# Substitutions in a minibinder against a pyridoxamine 5'-phosphate oxidase domain protein

The starting design is a 64-residue minibinder that lies against its target mainly through helix 3 and the following loop. The target is a putative pyridoxamine 5'-phosphate oxidase domain-containing protein from a Chloroflexota bacterium. Every structure and outcome here comes from computational prediction, not from measurement.

Target sequence: MSDTINQIKKFIGGYERGVVSFLSTVNQYDRSTIRQVSTFVDFENQWTIGTIGRFREGDLKYKHLSNNPKATMHWVETSGNTIGPRWAVRNVWVHADVEIIEDENLINEFLLKRMQARKQDHVGIEKNYERYLMLLKPVRLRAEGFAEYYREVLLINNFIKPEIRQVNYRDGVIGSDEKA

Starting binder: MNYSEKELKKIAAKIIELKDSNDPKDKAEAKRLYREVVDNGSQQIVYEFLMLLADNGLDSDFFE

In silico complex, binder last:
């Protein structure tokens, strides 16, 4: 239990096999659209999440976020546990406000941080003038599959000083943990 | 179909090169290579392949 925040950090912040991430954006007709993306989480900068887009023109998520800068990032465990208890599958959702970064220096700084965190020795720099960085500033994190009692949901709402709030999913009532 | 990690990286790198091209024939070839892996790979192979593309900012928004 005391190491649960670190388990969540490892899950969303590691380049581990068997974890995939999806970015959800809202289009101009108020419908969500979803695609698999690659992420890096800067835990020393209030858990800011970065993801790269290669083209602006014709890119749906670029258009969506330019109009409505709100997104959900979802990490899900794809390996191993689909046969076990259904609540044992690890999932994390983050609701975020998005800043689009088009400055090449800032994009390169992000790519270097990501490369270093993944322990990659690649130093080649490939420029695409249409590329951009999406910085997701977390507002709310929800985690399932990390609690000692499998049916409990974990919430984080403060990313300056992260603190877990636990909710009993089985009770079916949001905020039941507040009756302590 | 079996894809090695080295083969997936090579295919992904080729797709990125072709998508960066202004030649419509290269864009069509990039889509063909993308569909070949997605249609023939196992679920885990496809997830790994999509991650390689996503590391370079390419996702399904670009292959419709």
């Amino acid at each position: 239990m005391s190491d649960t925040i670190n388990q969540i950090k490892k899950f969303i912040g590691g380049y581990e096999r068997g974890v995939v991430s999806f970015l959800s954006t809202v289009n101009q007709y108020d419908r969500s659209t979803i695609r698999q993306v690659s992420t890096f989480v800067d835990f020393e900068n209030q858990w800011t999440i970065g993801t790269i887009g290669r083209f602006r023109e014709g890119d749906l998520k670029y258009k969506h976020l330019s109009n409505n800068p709100k997104a959900t990032m979802h990490w899900v465990e794809t390996s191993g546990n689909t046969i076990g208890p259904r609540w044992a599958v690890r999932n994390v959702w983050v609701h975020a406000d998005v800043e689009i970064i088009e400055d090449e220096n800032l994009i390169n700084e992000f790519l270097l941080k990501r490369m270093q965190a993944r322990k990659q020795d690649h130093v080649g720099i490939e420029k695409n003038y249409e590329r951009y960085l999406m910085l997701l500033k977390p507002v709310r994190l929800r985690a399932e599959g990390f609690a000692e009692y499998y049916r409990e949901v974990l919430l984080i709402n403060n990313f300056i000083k992260p603190e877990i709030r636990q909710v009993n999913y089985r009770d079916g009532v949001i905020g039941s943990d507040e009756k302590a | 179909m079996n894809y090695s990690e080295k083969e997936l990286k090579k295919i992904a790198a080729k797709i990125i090169e072709l998508k960066d091209s202004n030649d419509p024939k290269d864009k069509a070839e990039a889509k063909r290579l993308y569909r070949e892996v997605v249609d023939n790979g196992s679920q885990q192979i496809v997830y790994e392949f999509l991650m390689l593309l996503a590391d370079n900012g390419l996702d399904s928004d670009f292959f419709e």

Helix 3 runs along target Gln36, Val37 and Ser38, with salt bridges to target Arg17 and Arg118. The loop reaches target Arg35, Arg54, Phe55 and Lys61, while helix 1 also meets Arg54 and Phe55. Each candidate is built on the best design so far, the parent sequence. All substitutions are in the binder.

## Q44M, E48D, L50P

With Q44M, E48D and L50P in helix 3, the candidate ranks far lower. No reliable pose emerges. In the parent, binder Gln44 grazes target Gly18 and Thr78, binder Glu48 pairs with target Arg17, and binder Leu50 rests on target Gln36. Proline may disrupt the helix, and aspartate has less reach than glutamate.

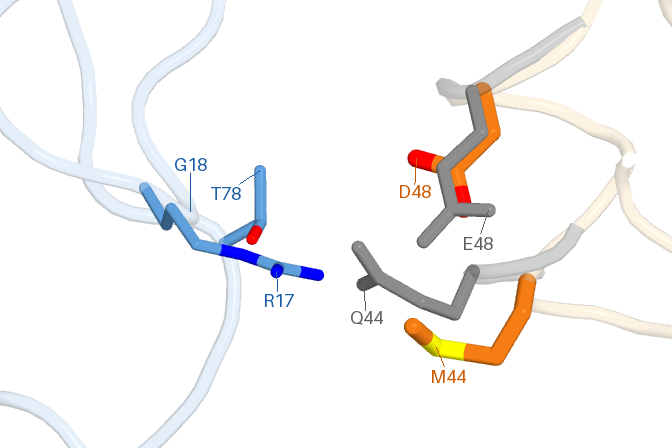
Q44M and E48D near target Arg17, Gly18 and Thr78, with old side chains gray, new ones orange and target residues blue. In every panel, a dashed line is a polar contact in that particular model; a bond that most other predictions lack is treated as absent in the text.

## N2T, I16V, Q44E, D59S

Combining N2T, I16V, Q44E and D59S gives much weaker predicted binding. In the binder's loop, Ser59 still touches target Arg35 but loses the salt bridge to target Lys61, a plausible cost. Binder Thr2 has no lasting contact, and Val16 and Glu44 only skim the target. The pose shifts, and binder Tyr47 and Leu50 lose their hold on target Gln36.

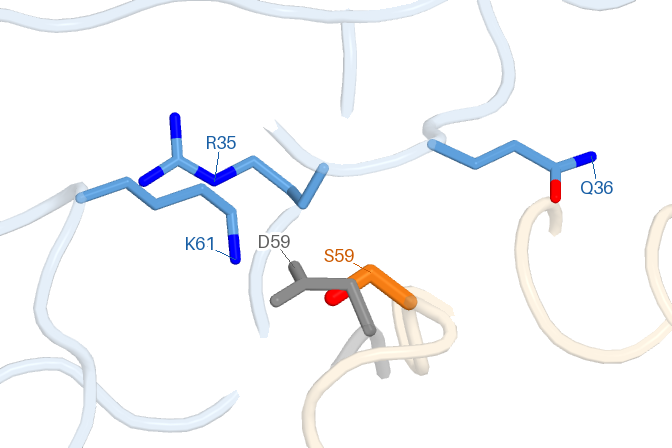
D59S beside target Arg35, Gln36 and Lys61.

## D20R, L50F, D55F, F62M

The candidate carrying D20R, L50F, D55F and F62M ranks lower. In helix 1, binder Arg20 gains a salt bridge to target Glu130 but puts a positive charge beside target Arg54, the old aspartate's partner. In helix 3, Phe55 trades polar bonds with target Ser38 and Arg118 for packing on target Arg114, Gln120 and His122, while Phe50 hardly reaches target Gln36. Binder Met62 keeps the loop's packing. Charge repulsion may contribute to the drop.

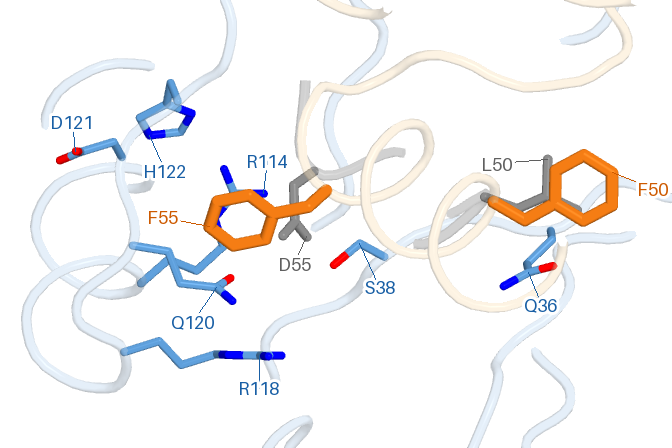
D55F and L50F among target Gln36, Ser38, Arg114, Arg118, Gln120, Asp121 and His122.

## E48M, G57I, S60N

Together, E48M, G57I and S60N are predicted to bind far more weakly. The binder's placement becomes uncertain. Methionine cannot replace binder Glu48's salt bridge to target Arg17. In the parent's loop, Ser60 only brushes target Arg35, but Gly57 hydrogen-bonds backbone to backbone with target Arg54. Branched isoleucine may not fit so close an approach.

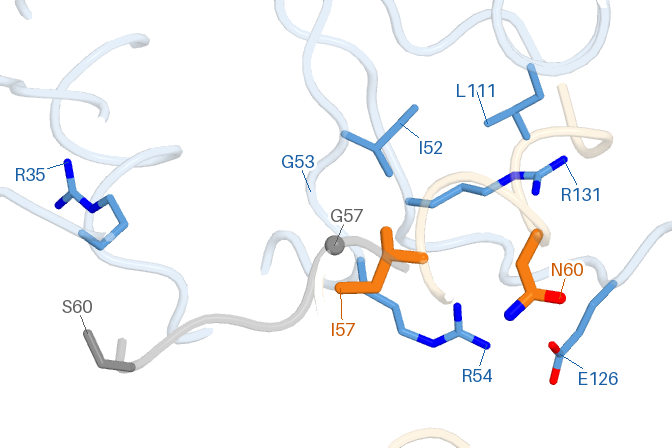
G57I and S60N laid onto the parent's pose, near target Arg35, Ile52, Gly53 and Arg54.

## I16V, K19M, Y47L, L50G

With I16V, K19M, Y47L and L50G, the candidate ranks higher and becomes the parent sequence. In helix 1, Val16 remains marginal and Met19 packs on target Phe55 as lysine did, now without a charge. In helix 3, Leu47 keeps the backbone hydrogen bond to target Gln36 and the contact with target Thr78, but leaves target Val20. Gly50 gives up most contact with Gln36, and binder Met51 now packs there. Smaller side chains may let the helix settle better, though no single substitution can be credited.

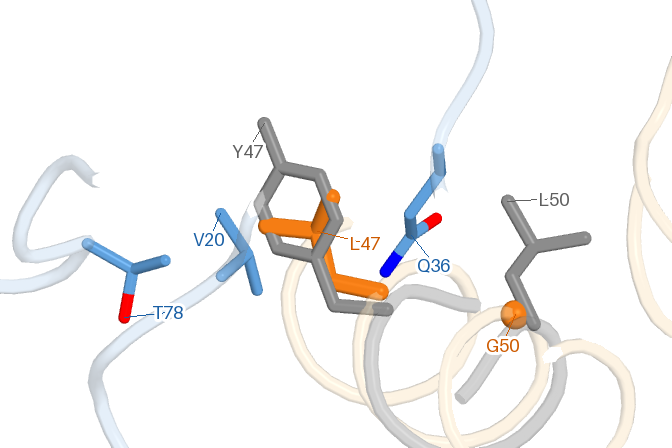
Y47L and L50G beside target Val20, Gln36 and Thr78.

## D20N, E48S, D59S, D61E

Predicted binding weakens with D20N, E48S, D59S and D61E. Binder Asn20 and Ser59 reduce salt bridges with target Arg54 and Lys61 to hydrogen bonds, and Ser48 lets go of target Arg17. In the loop, Glu61 pairs with both target Arg35 and Lys61 but lies near the like charge of target Asp59. Backbone bonds from binder Leu47 and Gly57 also disappear. Removing acids probably suits this basic surface poorly.

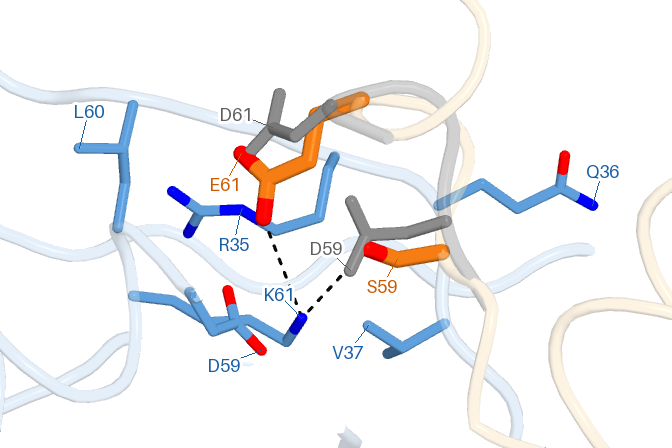
D59S and D61E near target Arg35, Asp59, Leu60 and Lys61.

## E5K, D55N, N56D

E5K, D55N and N56D leave the ranking about the same, and the parent stays. At the end of helix 3, Asn55 keeps a hydrogen bond to target Ser38 and exchanges the salt bridge to target Arg118 for a hydrogen bond. Binder Asp56 adds a salt bridge to target Arg54, while Lys5 in helix 1 brings positive charge near target Arg17. These effects may cancel.

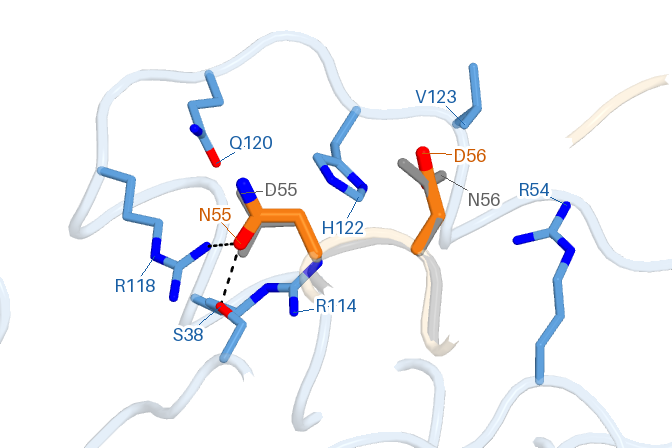
D55N and N56D near target Ser38, Arg54, Arg114 and Arg118.

## M51N, A54T, D59A

The set M51N, A54T and D59A ranks far below the parent. In helix 3, Asn51 loses methionine's packing on target Val20, Gln36 and Ser38. Binder Thr54 adds a hydrogen bond to target Ser38, though its branched side chain may suit the helix less well. Binder Ala59 cannot pair with target Lys61, and binder Leu47 loses its bond to target Gln36. New backbone bonds elsewhere evidently do not compensate.

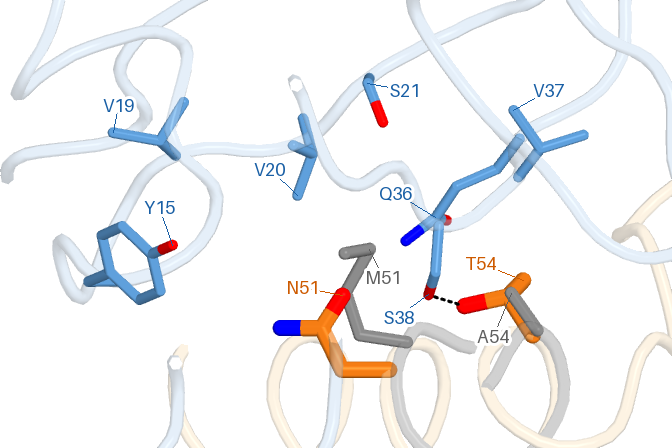
A54T and M51N near target Val20, Gln36, Val37 and Ser38.

## D20E, D55E, N56S, D59G

With D20E, D55E, N56S and D59G, the binder is predicted to bind much more weakly. It has no dependable pose. The parent's Asp20, Asp55 and Asp59 pair with target Arg54, Arg118 and Lys61, respectively, and its Asn56 makes a backbone hydrogen bond with Arg54. Lengthening two acids and removing another could upset this network, but the cause is unresolved.

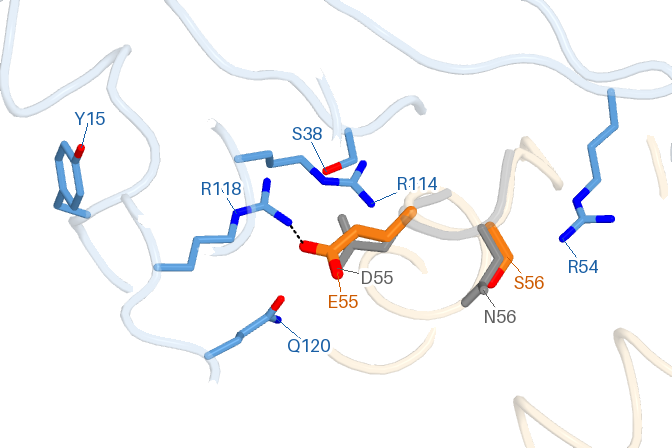
D55E and N56S near target Ser38, Arg54, Arg114 and Arg118.

## E48I, A54T, L58N, D61H

A far lower rank follows E48I, A54T, L58N and D61H. The prediction settles on no clear pose. The candidate removes the acids that pair with target Arg17 and Arg35 and enlarges binder Ala54, which sits against target Val37 and Ser38. Polar asparagine also replaces the loop's Leu58, probably a poor exchange for its packing on target Arg54 and Phe55.

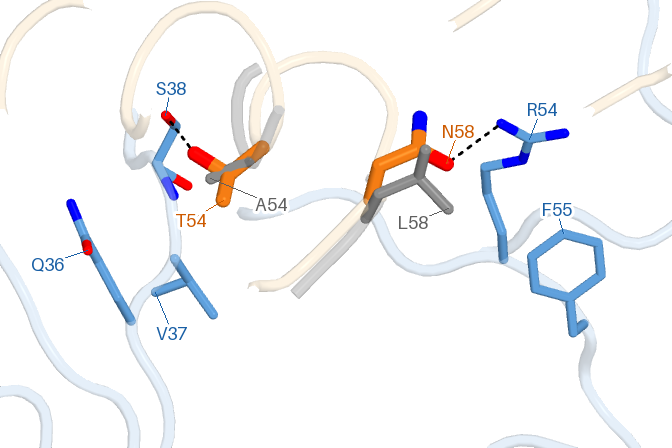
A54T and L58N near target Val37, Ser38, Arg54 and Phe55.

## Q44N, L47I, D55N, F62L

Q44N, L47I, D55N and F62L make little difference to predicted binding, so the parent is kept. In helix 3, Asn44 loses a faint contact, while Ile47 retains leucine's contacts and adds target Val20. Binder Asn55 again hydrogen-bonds to target Ser38 and Arg118, suggesting that this position needs no charge. In the loop, Leu62 packs on target Phe55 and Asp59 as phenylalanine did.

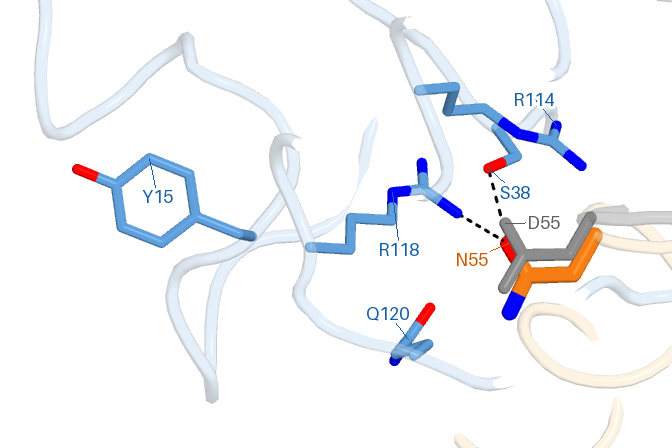
D55N among target Tyr15, Ser38, Arg114, Arg118 and Gln120.

## A54R, G57S, L58I, F62V

The candidate with A54R, G57S, L58I and F62V ranks much lower. Its pose is unresolved. Arginine at binder position 54 could crowd target Val37 and Ser38, and serine adds a side chain where binder Gly57 meets the backbone of target Arg54. Binder Ile58 and Val62 stay hydrophobic but reshape the loop residues that cover target Phe55.

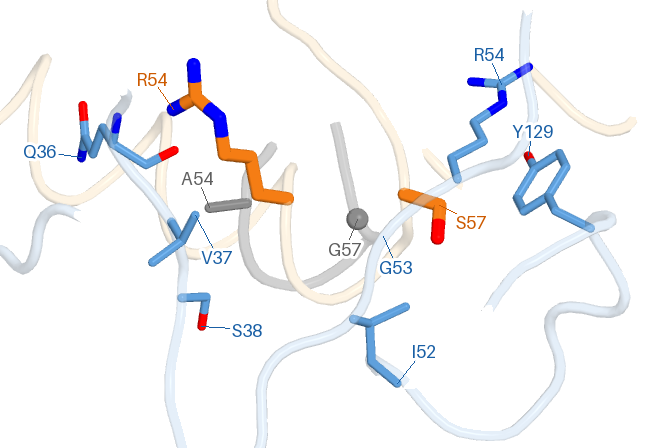
A54R and G57S near target Val37, Ser38, Gly53 and Arg54.

## Q44Y, M51S, D55I

Carrying Q44Y, M51S and D55I in helix 3, the candidate is predicted to bind more tightly and becomes the parent sequence. Where glutamine only grazed target Thr78, Tyr44 packs on it and hydrogen-bonds to its backbone. Binder Ser51 replaces methionine's packing with a hydrogen bond to target Gln36. Binder Ile55 drops aspartate's bonds to target Tyr15, Ser38 and Arg118, keeping the backbone hydrogen bond with target Arg114. The new bonds may outweigh those losses, but their separate effects are unknown.

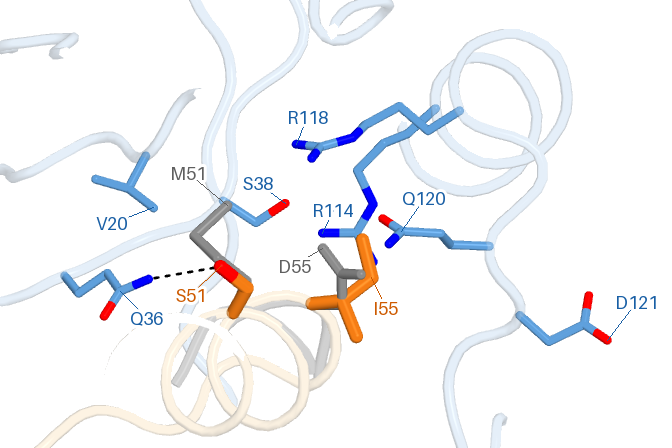
D55I and M51S near target Val20, Gln36, Ser38, Arg114 and Arg118.

## V16W, L47W, I55D, D59W

Predicted binding falls sharply with V16W, L47W, I55D and D59W. No trustworthy pose remains. Aspartate at binder position 55 worked in earlier parents, so suspicion falls on the tryptophans. They add bulk where binder Val16 skims target Arg54 and binder Leu47 meets target Gln36 and Thr78, and they remove the loop's salt bridge to target Lys61.

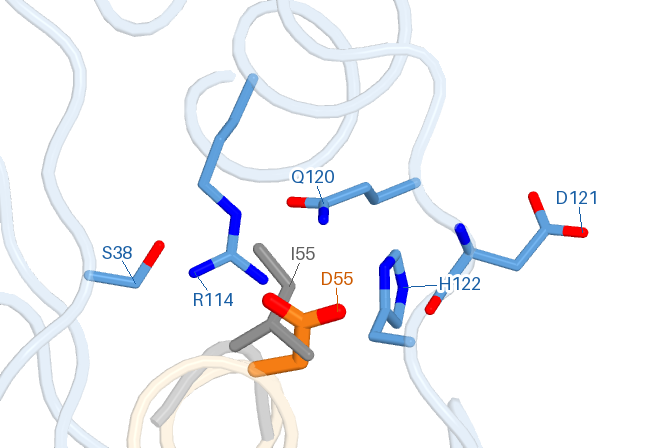
I55D laid onto the parent's pose, near target Ser38, Arg114, Gln120, Asp121 and His122.

## V16W, D20Y, I55W, G57D

With V16W, D20Y, I55W and G57D, the candidate ranks lower. In helix 1, Trp16 packs on target Arg54, but Tyr20 abandons the salt bridge there for contact with target Lys127. Binder Trp55 packs on target Tyr15 and Arg118. Binder Asp57 gains a salt bridge to target Arg114 while losing glycine's backbone bond to target Arg54. Binder Leu58 also slips off target Phe55, so the new contacts seem to come at the loop's expense.

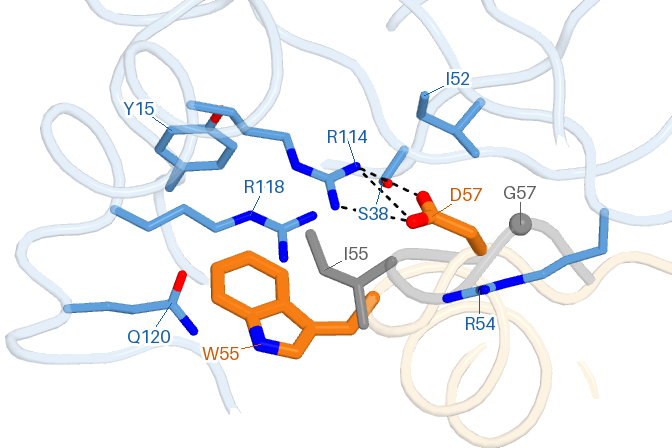
I55W and G57D near target Tyr15, Ile52, Arg54, Arg114 and Arg118.

## The final design and what the target favors

The best design is the Q44Y, M51S, D55I candidate, which also inherits I16V, K19M, Y47L and L50G. It ranks far higher than the start, and its predicted interface is confident.

Final binder: MNYSEKELKKIAAKIVELMDSNDPKDKAEAKRLYREVVDNGSQYIVLEFGSLLAINGLDSDFFE

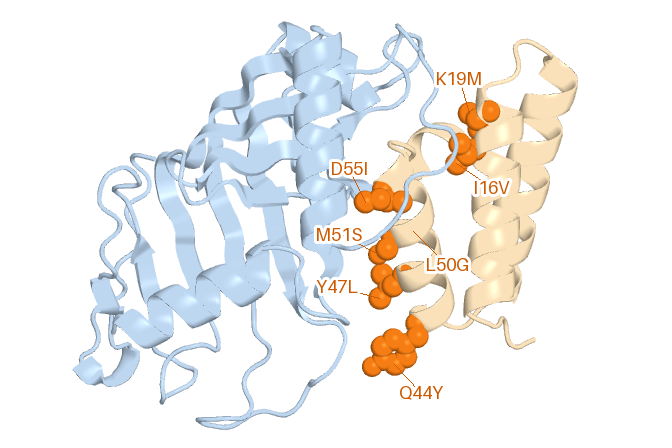
The final complex, with the target pale blue, the binder pale orange and side chains that differ from the start as orange spheres.

Because substitutions always come in groups, these preferences are inferences. Along binder helix 3, the predictions favor tyrosine at 44 against target Thr78, and leucine or isoleucine at 47. They favor small residues at 50, 51 and 54 facing target Gln36 to Ser38, with serine at 51 supplying a hydrogen bond. Position 55 accepts aspartate, asparagine or isoleucine, each able to keep the backbone bond with target Arg114.

Elsewhere in the binder, the predictions favor Gly57 against the backbone of target Arg54, and hydrophobic Met19, Leu58 and Phe62 around target Phe55, with leucine tolerated at 62. Binder Asp20, Asp59 and Asp61 complement target Arg54, Lys61 and Arg35. Binder Glu48 is also worth keeping, since every candidate replacing it ranks lower, although its salt bridge is not among the final design's main contacts.

The predictions argue against losing those acids, placing positive charge beside target Arg54, putting proline in helix 3, enlarging binder Ala54 or Gly57, and using large aromatics at binder position 55.